The target is a DUF2267 domain-containing protein from Hyphomicrobiales, and the sequence used may be just one domain of it.

Target sequence: MQDVLNRIAAETGLTPEKAMEAVGHILNYMKNEATDPAVETMIAETPGAEAAMASAGGGGMMGSVMGAFGGGIMALGAKLMGMGLDMGQIRMIATELVTYAKANAGAETVDRVIATTPGLSQFA

The binder is a 124-residue nanobody, numbered sequentially along its chain rather than by an antibody scheme.

Starting nanobody: EVQLVESGGGLVRAGGSLRLSCAASLRTSDDVILGMGWFRQDPGKEREFVAAIYLIFDYTSYPDSVKGRFTISKDNARNAVYLQMNNLKPEDTAVYYCAVATFNRRTGEPPLYWGQGTQVTVSS

Modelled complex:
């Protein structure tokens, strides 16, 4: 995973540690929102995934304002924007993560996860 | 802060169509739109979610009660969102509110802004 984090850091201006947090936020979103249990397999088979998830923290606080729109994707957006990322950078990080996960956990497993996670089907 | 201008309500017979519009004006470059959507409210009831478009990943969401009949779309050039309502039923009668979820990069606050509401009445 370190090569992915270094590439993200170079493209976004984040430190590698902050890039790890951003990846962790996306992985936590996938775990919380995917409706296919393949998400657990993807996390187990993707080196560095659990460490990234831990670095981003376990609990996302969602304001009642964010809950008005049905929650998880808005909370993810707020967390990533709060790190200084823009929408294009967020899409780039998601692309890098999905590519890395496919190379390690297999395209079939990852495709099931993103197909059942709100907003991620575009990364298939 | 964000200012909202909404329009498009009215009276229509069952089976008819209406298109609602909502345009958002951002006051500073620190304000970022995370999502736009529509809610509706019957007198004496809580507001009900109707549709949203999330700018994170361009994801759209609808409750089952309107899926296939209502379509949300956006115009990025105008910071506008539209709700196309087809095959309207008497139970769709309500005051419809535009909502815009934002994030302020400087303060970290994610305020939610509401329109004044527009009446939609569907006669049988």
């Amino acid at each position: 995973m370190q090569d992915v984090l270094n590439r993200i850091a170079a493209e976004t201006g984040l430190t590698p540690e902050k890039a790890m947090e951003a990846v962790g936020h996306i992985l936590n979103y996938m775990k919380n929102e995917a409706t296919d249990p393949a998400v657990e397999t993807m996390i187990a088979e993707t080196p560095g995934a659990e460490a990234a998830m831990a670095s981003a923290g376990g609990g996302g606080m969602m304001g009642s304002v964010m809950g008005a729109f049905g929650g998880g994707i808005m909370a993810l957006g707020a967390k990533l924007m709060g790190m200084g990322l823009d929408m294009g950078q967020i899409r780039m990080i998601a692309t890098e993560l999905v590519t890395y996960a496919k190379a390690n956990a297999g395209a079939e497993t990852v495709d099931r996860v993103i197909a059942t996670t709100p907003g991620l089907s575009q990364f298939a | 802060e964000v200012q909202l201008v909404e329009s498009g309500g009215g009276l229509v017979r069952a089976g008819g169509s209406l298109r609602l519009s909502c345009a958002a004006s951002l006051r500073t470059s620190d304000d970022v739109i995370l999502g736009m959507g529509w809610f509706r409210q019957d007198p004496g009831k809580e507001r009900e979610f109707v549709a949203a478009i999330y700018l994170i990943f361009d994801y759209t969401s609808y409750p089952d009660s309107v899926k296939g009949r209502f379509t949300i779309s956006k115009d990025n050039a105008r910071n506008a969102v539209y709700l196309q309502m087809n095959n309207l039923k008497p139970e769709d009668t309500a005051v419809y509110y535009c909502a815009v979820a934002t994030f302020n990069r400087r303060t970290g606050e994610p305020p939610l802004y509401w329109g004044q509401g527009t009446q939609v009445t569907v006669s049988s």

The site is largely hydrophobic. It runs from a target loop carrying A68 and F69, along the helical surface from I73 to G82, to a region around M87, I90, R91 and residues 118–123. The nanobody meets it with all three CDRs and framework F39. All structures and binding effects described here are computed, not measured.

## Step 1: Position 103

F103H ranks lower than the starting design. In CDR3, F103 lies against target A78, M81 and G82; histidine keeps A78 and M81 but loses G82. A smaller, more polar ring probably covers this nonpolar stretch of helix less well.

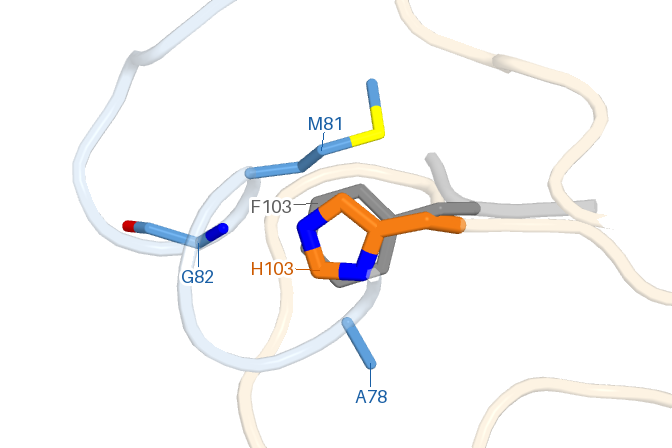
F103H beside target A78, M81 and G82, with the old side chain gray, the new one orange and target residues blue. Each close-up shows one of several predicted models, with close polar atoms joined by dashes; the discussion ignores those that don't recur across predictions.

## Step 2: Positions 35, 57 and 103

G35V+F57W+F103S scores below the starting design. F57 sits in a pocket lined by target I73, L76, I90, R91, A94, G119, L120 and F123. Tryptophan, perhaps too large for it, lies instead on M74, G77, M81 and M87, and the binder shifts. V35 reaches target M66 and F69, while S103 only grazes G82. Any of the three substitutions could contribute.

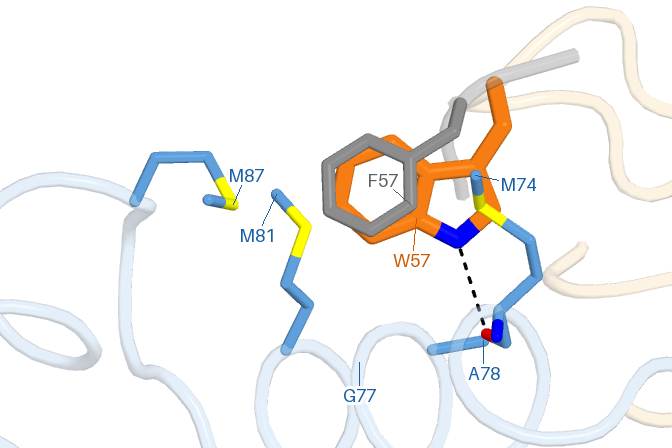
F57W near target M74, G77, M81 and M87, with the old binder laid onto the new pose.

## Step 3: Positions 37, 54 and 59

G37Y+Y54E+Y59L is predicted to bind worse. Binder Y54 rests on target F69, I73 and M74 and hydrogen-bonds to the F69 backbone. Glutamate gives up F69 and puts a charge on a hydrophobic surface, a plausible cost. Y37 gains F69 and M74, and L59 keeps the tyrosine's partners, but the salt bridge from binder D58 to target R91 disappears.

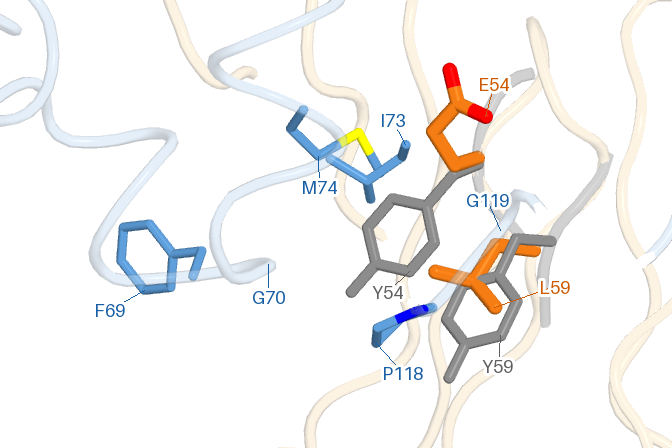
Y54E and Y59L with target F69, I73, M74, P118 and G119.

## Step 4: Positions 57 and 59

F57R+Y59T ranks far lower, and the binder has no reliable placement. Arginine would bring a positive charge into the hydrophobic pocket, beside target R91. Threonine would offer less surface than Y59 to target I73, P118 and G119. Both explanations are inferences, since there are no dependable new contacts to inspect.

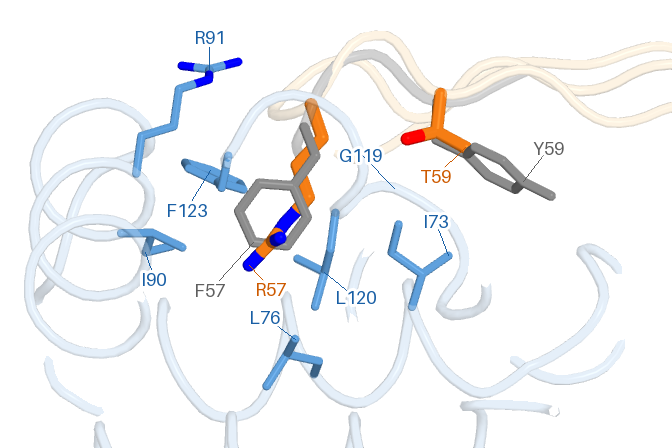
F57R and Y59T laid onto the earlier design's pose, near target I73, L76, I90, R91 and F123.

## Step 5: Positions 54 and 112

Y54F+L112D is predicted to be damaging. Without the hydroxyl, F54 loses the hydrogen bond to target F69 and no longer rests against it. D112 also leaves F69, hydrogen-bonding to the backbone of target S64 and V65. Those new bonds apparently do not offset the reduced cover of F69 and the loss of the D58 salt bridge, though the two substitutions cannot be separated.

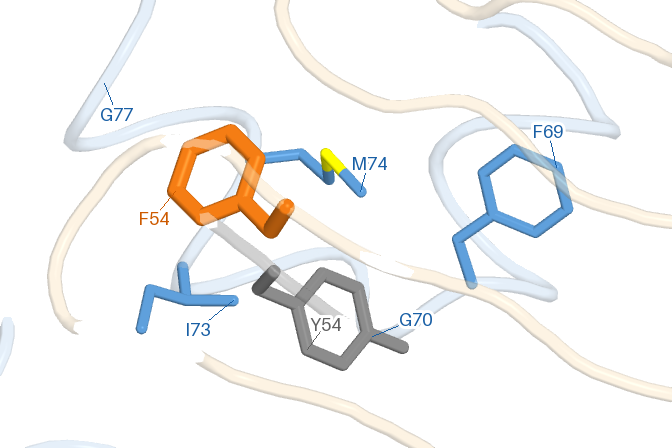
Y54F with target F69, G70, I73 and M74.

## Step 6: Positions 55 and 101

L55Y+A101G scores above the starting design and becomes the working design. The backbone of L55 hydrogen-bonds to target R91, whereas Y55 only brushes M87. Removing the A101 methyl group reduces packing on target F69 to a light touch, and binder L34 gains target G77. The loops may settle more comfortably, but the contacts do not really explain the gain.

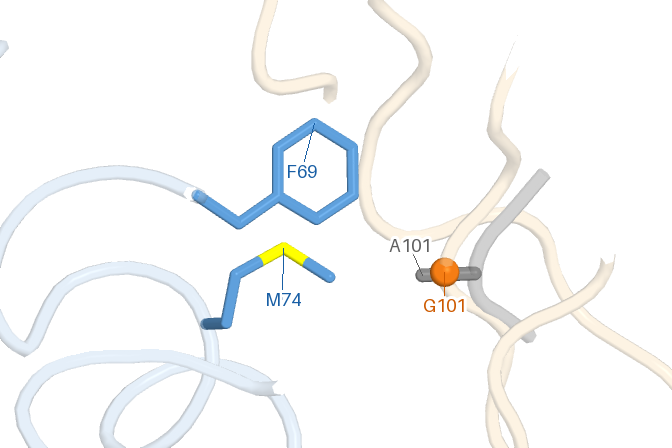
A101G beside target F69 and M74.

## Step 7: Positions 34 and 55

With L34V+Y55N, the design ranks lower. V34 keeps leucine's partners, target M74, G77 and A78, and N55 is as marginal against M87 as the tyrosine. The visible loss is between binder F103 and target M81, so the smaller side chains may support the neighbouring packing less well.

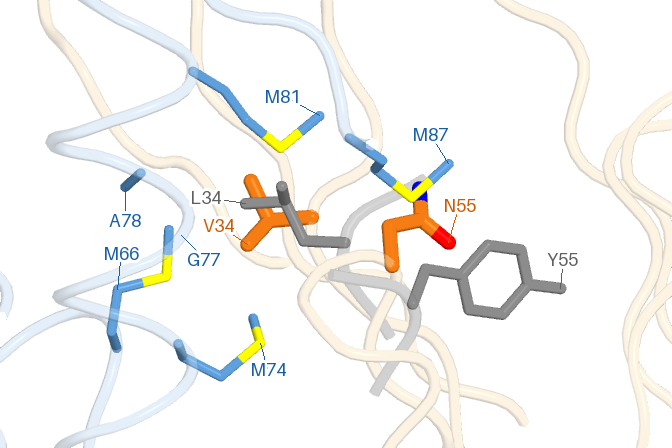
L34V and Y55N near target M74, G77, A78, M81 and M87.

## Step 8: Position 28

T28N is predicted to be tolerated, scoring about level with the working design. Neither side chain makes lasting contact with the target, so exchanging small polar residues here should matter little. Binder F57 regains target L76, but the substitution is not kept.

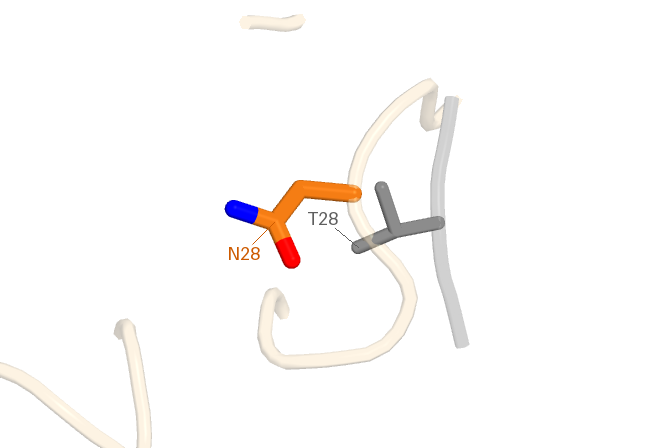
T28N, with no target residue close enough to be drawn.

## Step 9: Position 112

L112Y ranks about the same as the working design and is not carried forward. Tyrosine extends leucine's contact with target F69 to M66 and M74, and framework F39 and F49 gain contacts along the target loop. Meanwhile, binder Y54 loses its hydrogen bond to F69, so the gains and the loss may cancel.

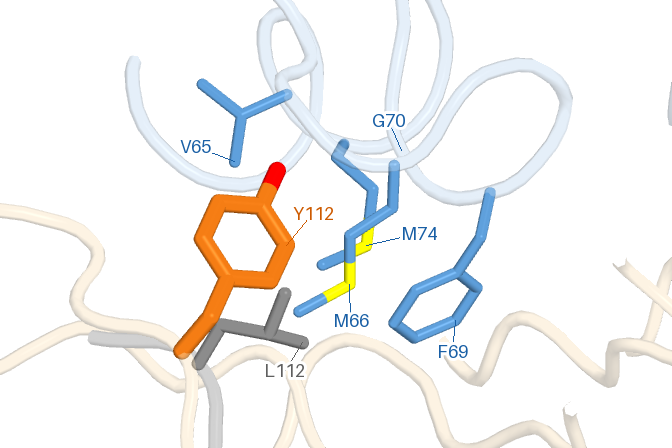
L112Y with target V65, M66, F69 and M74.

## Step 10: Positions 35, 55 and 103

G35S+Y55F+F103Y scores far below the working design, with no dependable docked structure. Serine adds a hydroxyl near target F69 and M74, Y103 adds another near A78, M81 and G82, and F55 removes one near M87. Burying unpaired hydroxyls can be costly, but which change matters here is unresolved.

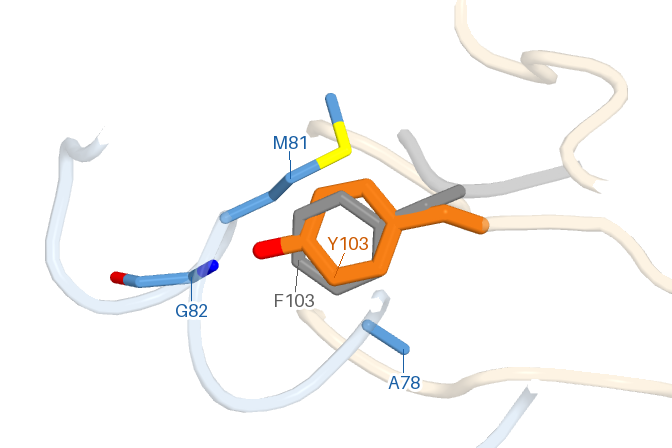
F103Y beside target A78, M81 and G82.

## Step 11: Positions 54 and 103

Y54G+F103L is predicted to bind far worse, and its position on the target is uncertain. Glycine removes the ring covering target F69, I73 and M74, along with hydrogen bonds to the backbone of F69 and G70. Leucine replaces the flat ring on A78, M81 and G82. Losing both aromatics probably strips away too much complementary surface.

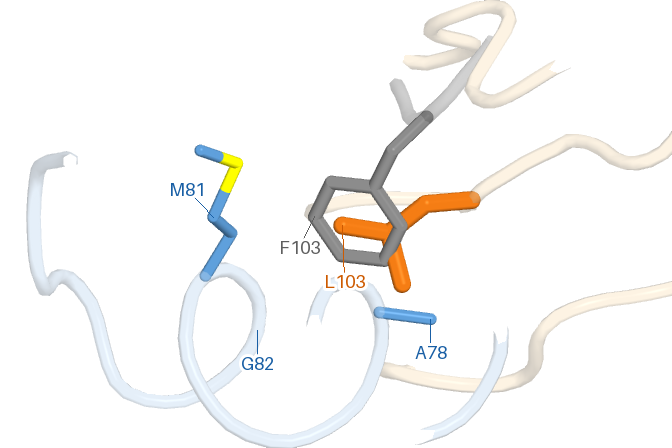
F103L beside target A78, M81 and G82.

## Step 12: Positions 36, 56 and 101

M36Y+I56F+G101S ranks far lower, again without a trustworthy complex. Binder I56 fits against target I73, G77 and M87, while M36 and G101 lie at the edge of target F69. Each substitution adds bulk, so crowding is a reasonable but unproven explanation.

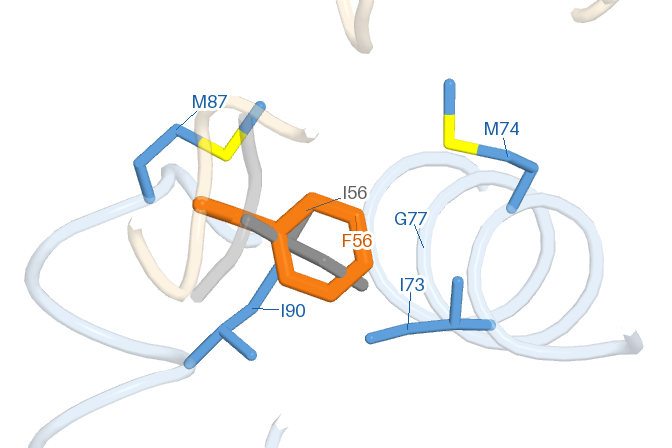
I56F with target I73, M74, G77, M87 and I90.

## Step 13: Positions 56, 59 and 105

I56F+Y59F+R105L is predicted to be severely damaging, and no convincing binding mode emerges. Y59 loses its hydroxyl, and leucine replaces an arginine that lightly touches target M81 and G84–D86. The recurrence of I56F suggests that a ring fits poorly over target G77, although it is never tested alone.

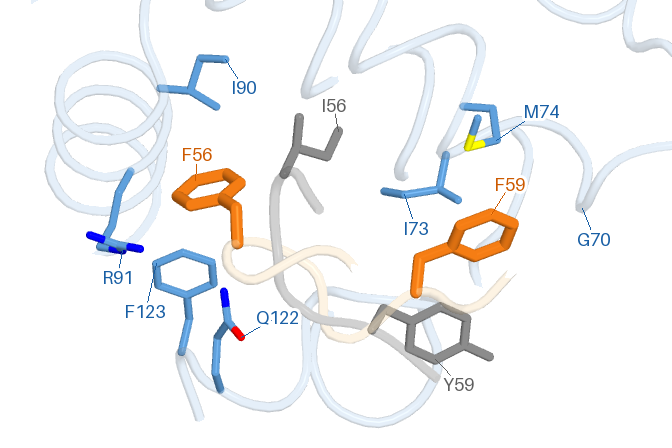
I56F and Y59F near target I73, M74, I90, R91 and F123.

## Step 14: Position 112

L112E is predicted to be advantageous and joins the working design. Where leucine lies on target F69, glutamate contacts G67 and hydrogen-bonds to the A68 backbone. Framework W114 gains A68, and binder F57 regains L76. The target loop offers backbone groups to a polar partner, and glutamate's length may suit them. The shorter aspartate in step 5 bonded elsewhere on the loop, though it came with Y54F.

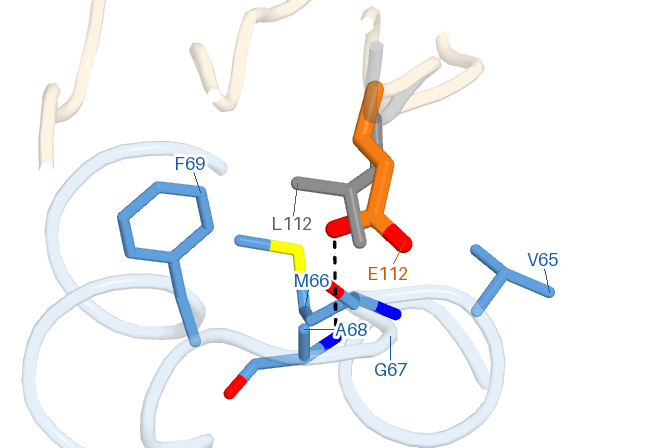
L112E beside target V65, M66, G67, A68 and F69.

## Step 15: Position 35

G35F scores below the working design. Glycine only skims target F69 and M74, and phenylalanine makes real contact with M74. However, binder F39 loses target A68, A99 loses F69, and E112 moves from G67 to S64 and M66. The large ring seems to disturb the fit around the target loop.

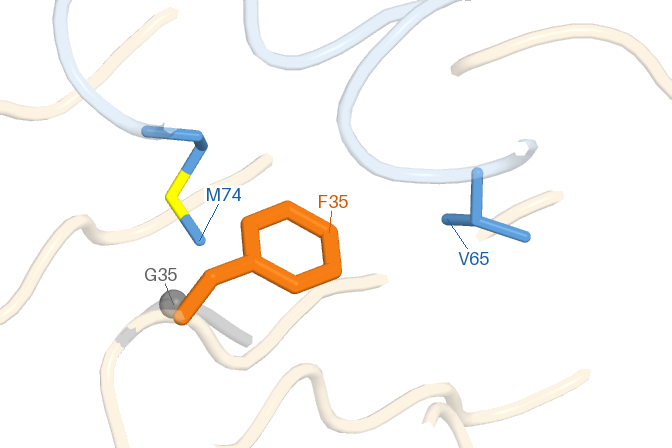
G35F with target V65 and M74.

## Step 16: Positions 32, 54 and 56

V32I+Y54I+I56N ranks far lower, and the nanobody docks differently. I32 loses valine's contact with target M81, and I54 keeps F69 and M74 but not I73. N56 touches M81 instead of I73, G77 and M87. Trading a ring and a hydrophobic side chain for a smaller and a polar one probably loosens CDR2's hold on the helix.

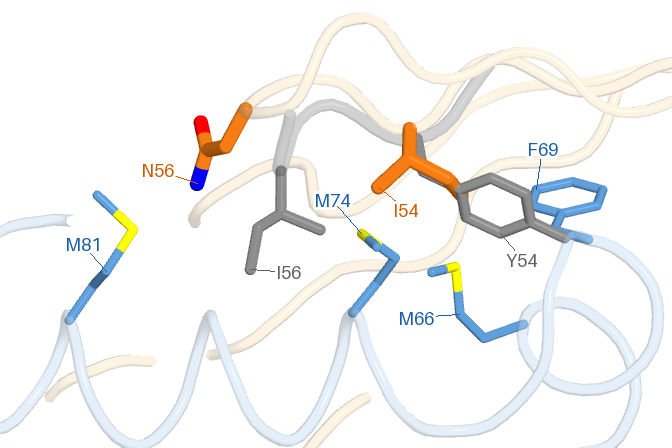
Y54I and I56N near target F69, M74 and M81, with the old binder laid onto the new pose.

## Step 17: Positions 55 and 59

Y55F+Y59R is predicted to bind far worse. R59 touches the same target residues as tyrosine, I73, P118 and G119, and F55 stays peripheral, near M87 and R91. The contacts do not account for so large a drop. A charge on that nonpolar patch is one possibility, but Y55F also appears in step 10 and may contribute.

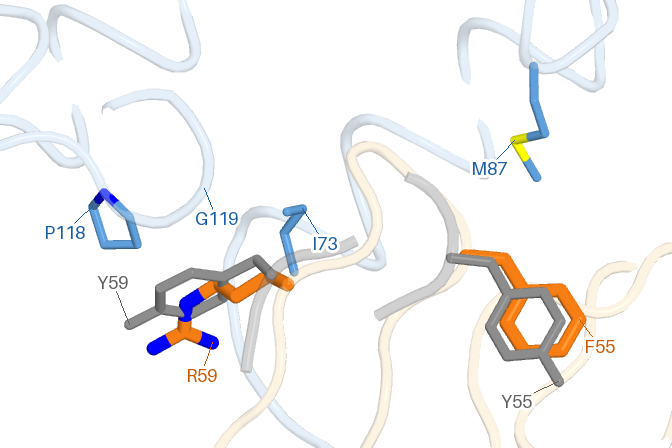
Y59R and Y55F with target I73, M87, P118 and G119.

## Step 18: Positions 35, 108 and 110

G35A+G108K+P110V ranks higher and is kept. Alanine turns glycine's glancing approach into packing on target F69 and M74, plausibly filling space without phenylalanine's disruption. K108 lies lightly by target G82 rather than M62, and V110 exchanges proline's contact with V65 for faint ones with M74 and A78. Binder L34 loses A78, and R105 loses a hydrogen bond to the L85 backbone. The gain cannot be assigned to any one substitution.

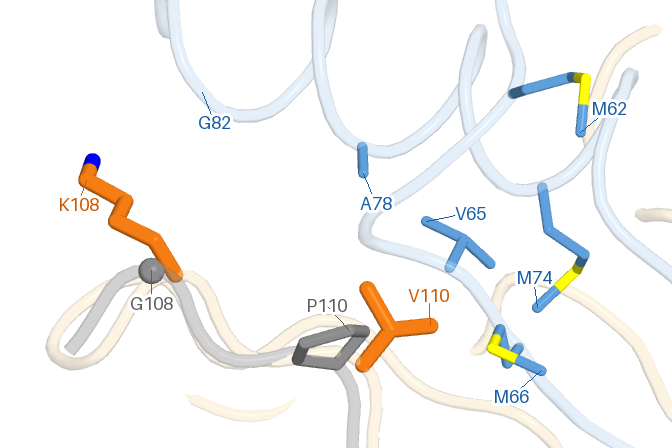
P110V and G108K near target M62, V65, M74, A78 and G82.

## The resulting design

The best design carries G35A+L55Y+A101G+G108K+P110V+L112E. It ranks far higher than the start, and its interface is predicted with confidence.

Final nanobody: EVQLVESGGGLVRAGGSLRLSCAASLRTSDDVILAMGWFRQDPGKEREFVAAIYYIFDYTSYPDSVKGRFTISKDNARNAVYLQMNNLKPEDTAVYYCAVGTFNRRTKEVPEYWGQGTQVTVSS

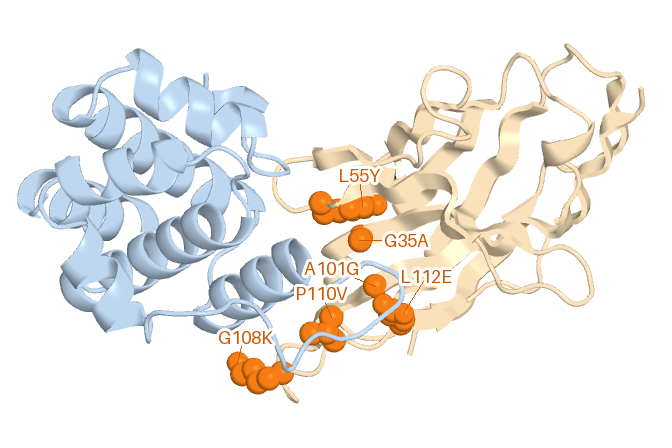
The whole final complex, with the target pale blue, the binder pale orange and side chains that differ from the start as orange spheres.

## What the target wants

The predictions favor a hydrophobic, aromatic CDR2. Binder F57 fills the pocket formed by target L76, I90, A94, L120 and F123, Y54 covers F69, I73 and M74, I56 lies over G77, and Y59 rests on P118 and G119. Alongside them, D58 pairs with target R91. Every variant altering 54, 56, 57 or 59 ranks lower, though each carries more than one change.

Along the helix, the predictions favor binder F103, preferred over histidine in a direct comparison, with V32 and L34 supplying nonpolar cover. Around target F69, binder F39, A52 and A99 provide packing, and the best design has alanine at 35 and glycine at 101. Glutamate at 112, bonding to the target loop's backbone, is the only substitution predicted to improve binding on its own. Y55, K108 and V110 accompany gains without a clear individual role.

The predictions argue against a large ring at 35 and a more polar ring at 103. Less directly, they argue against charge or a change of size at CDR2's hydrophobic positions. Extra contacts are no guarantee of a better design, especially when they displace the packing around target F69.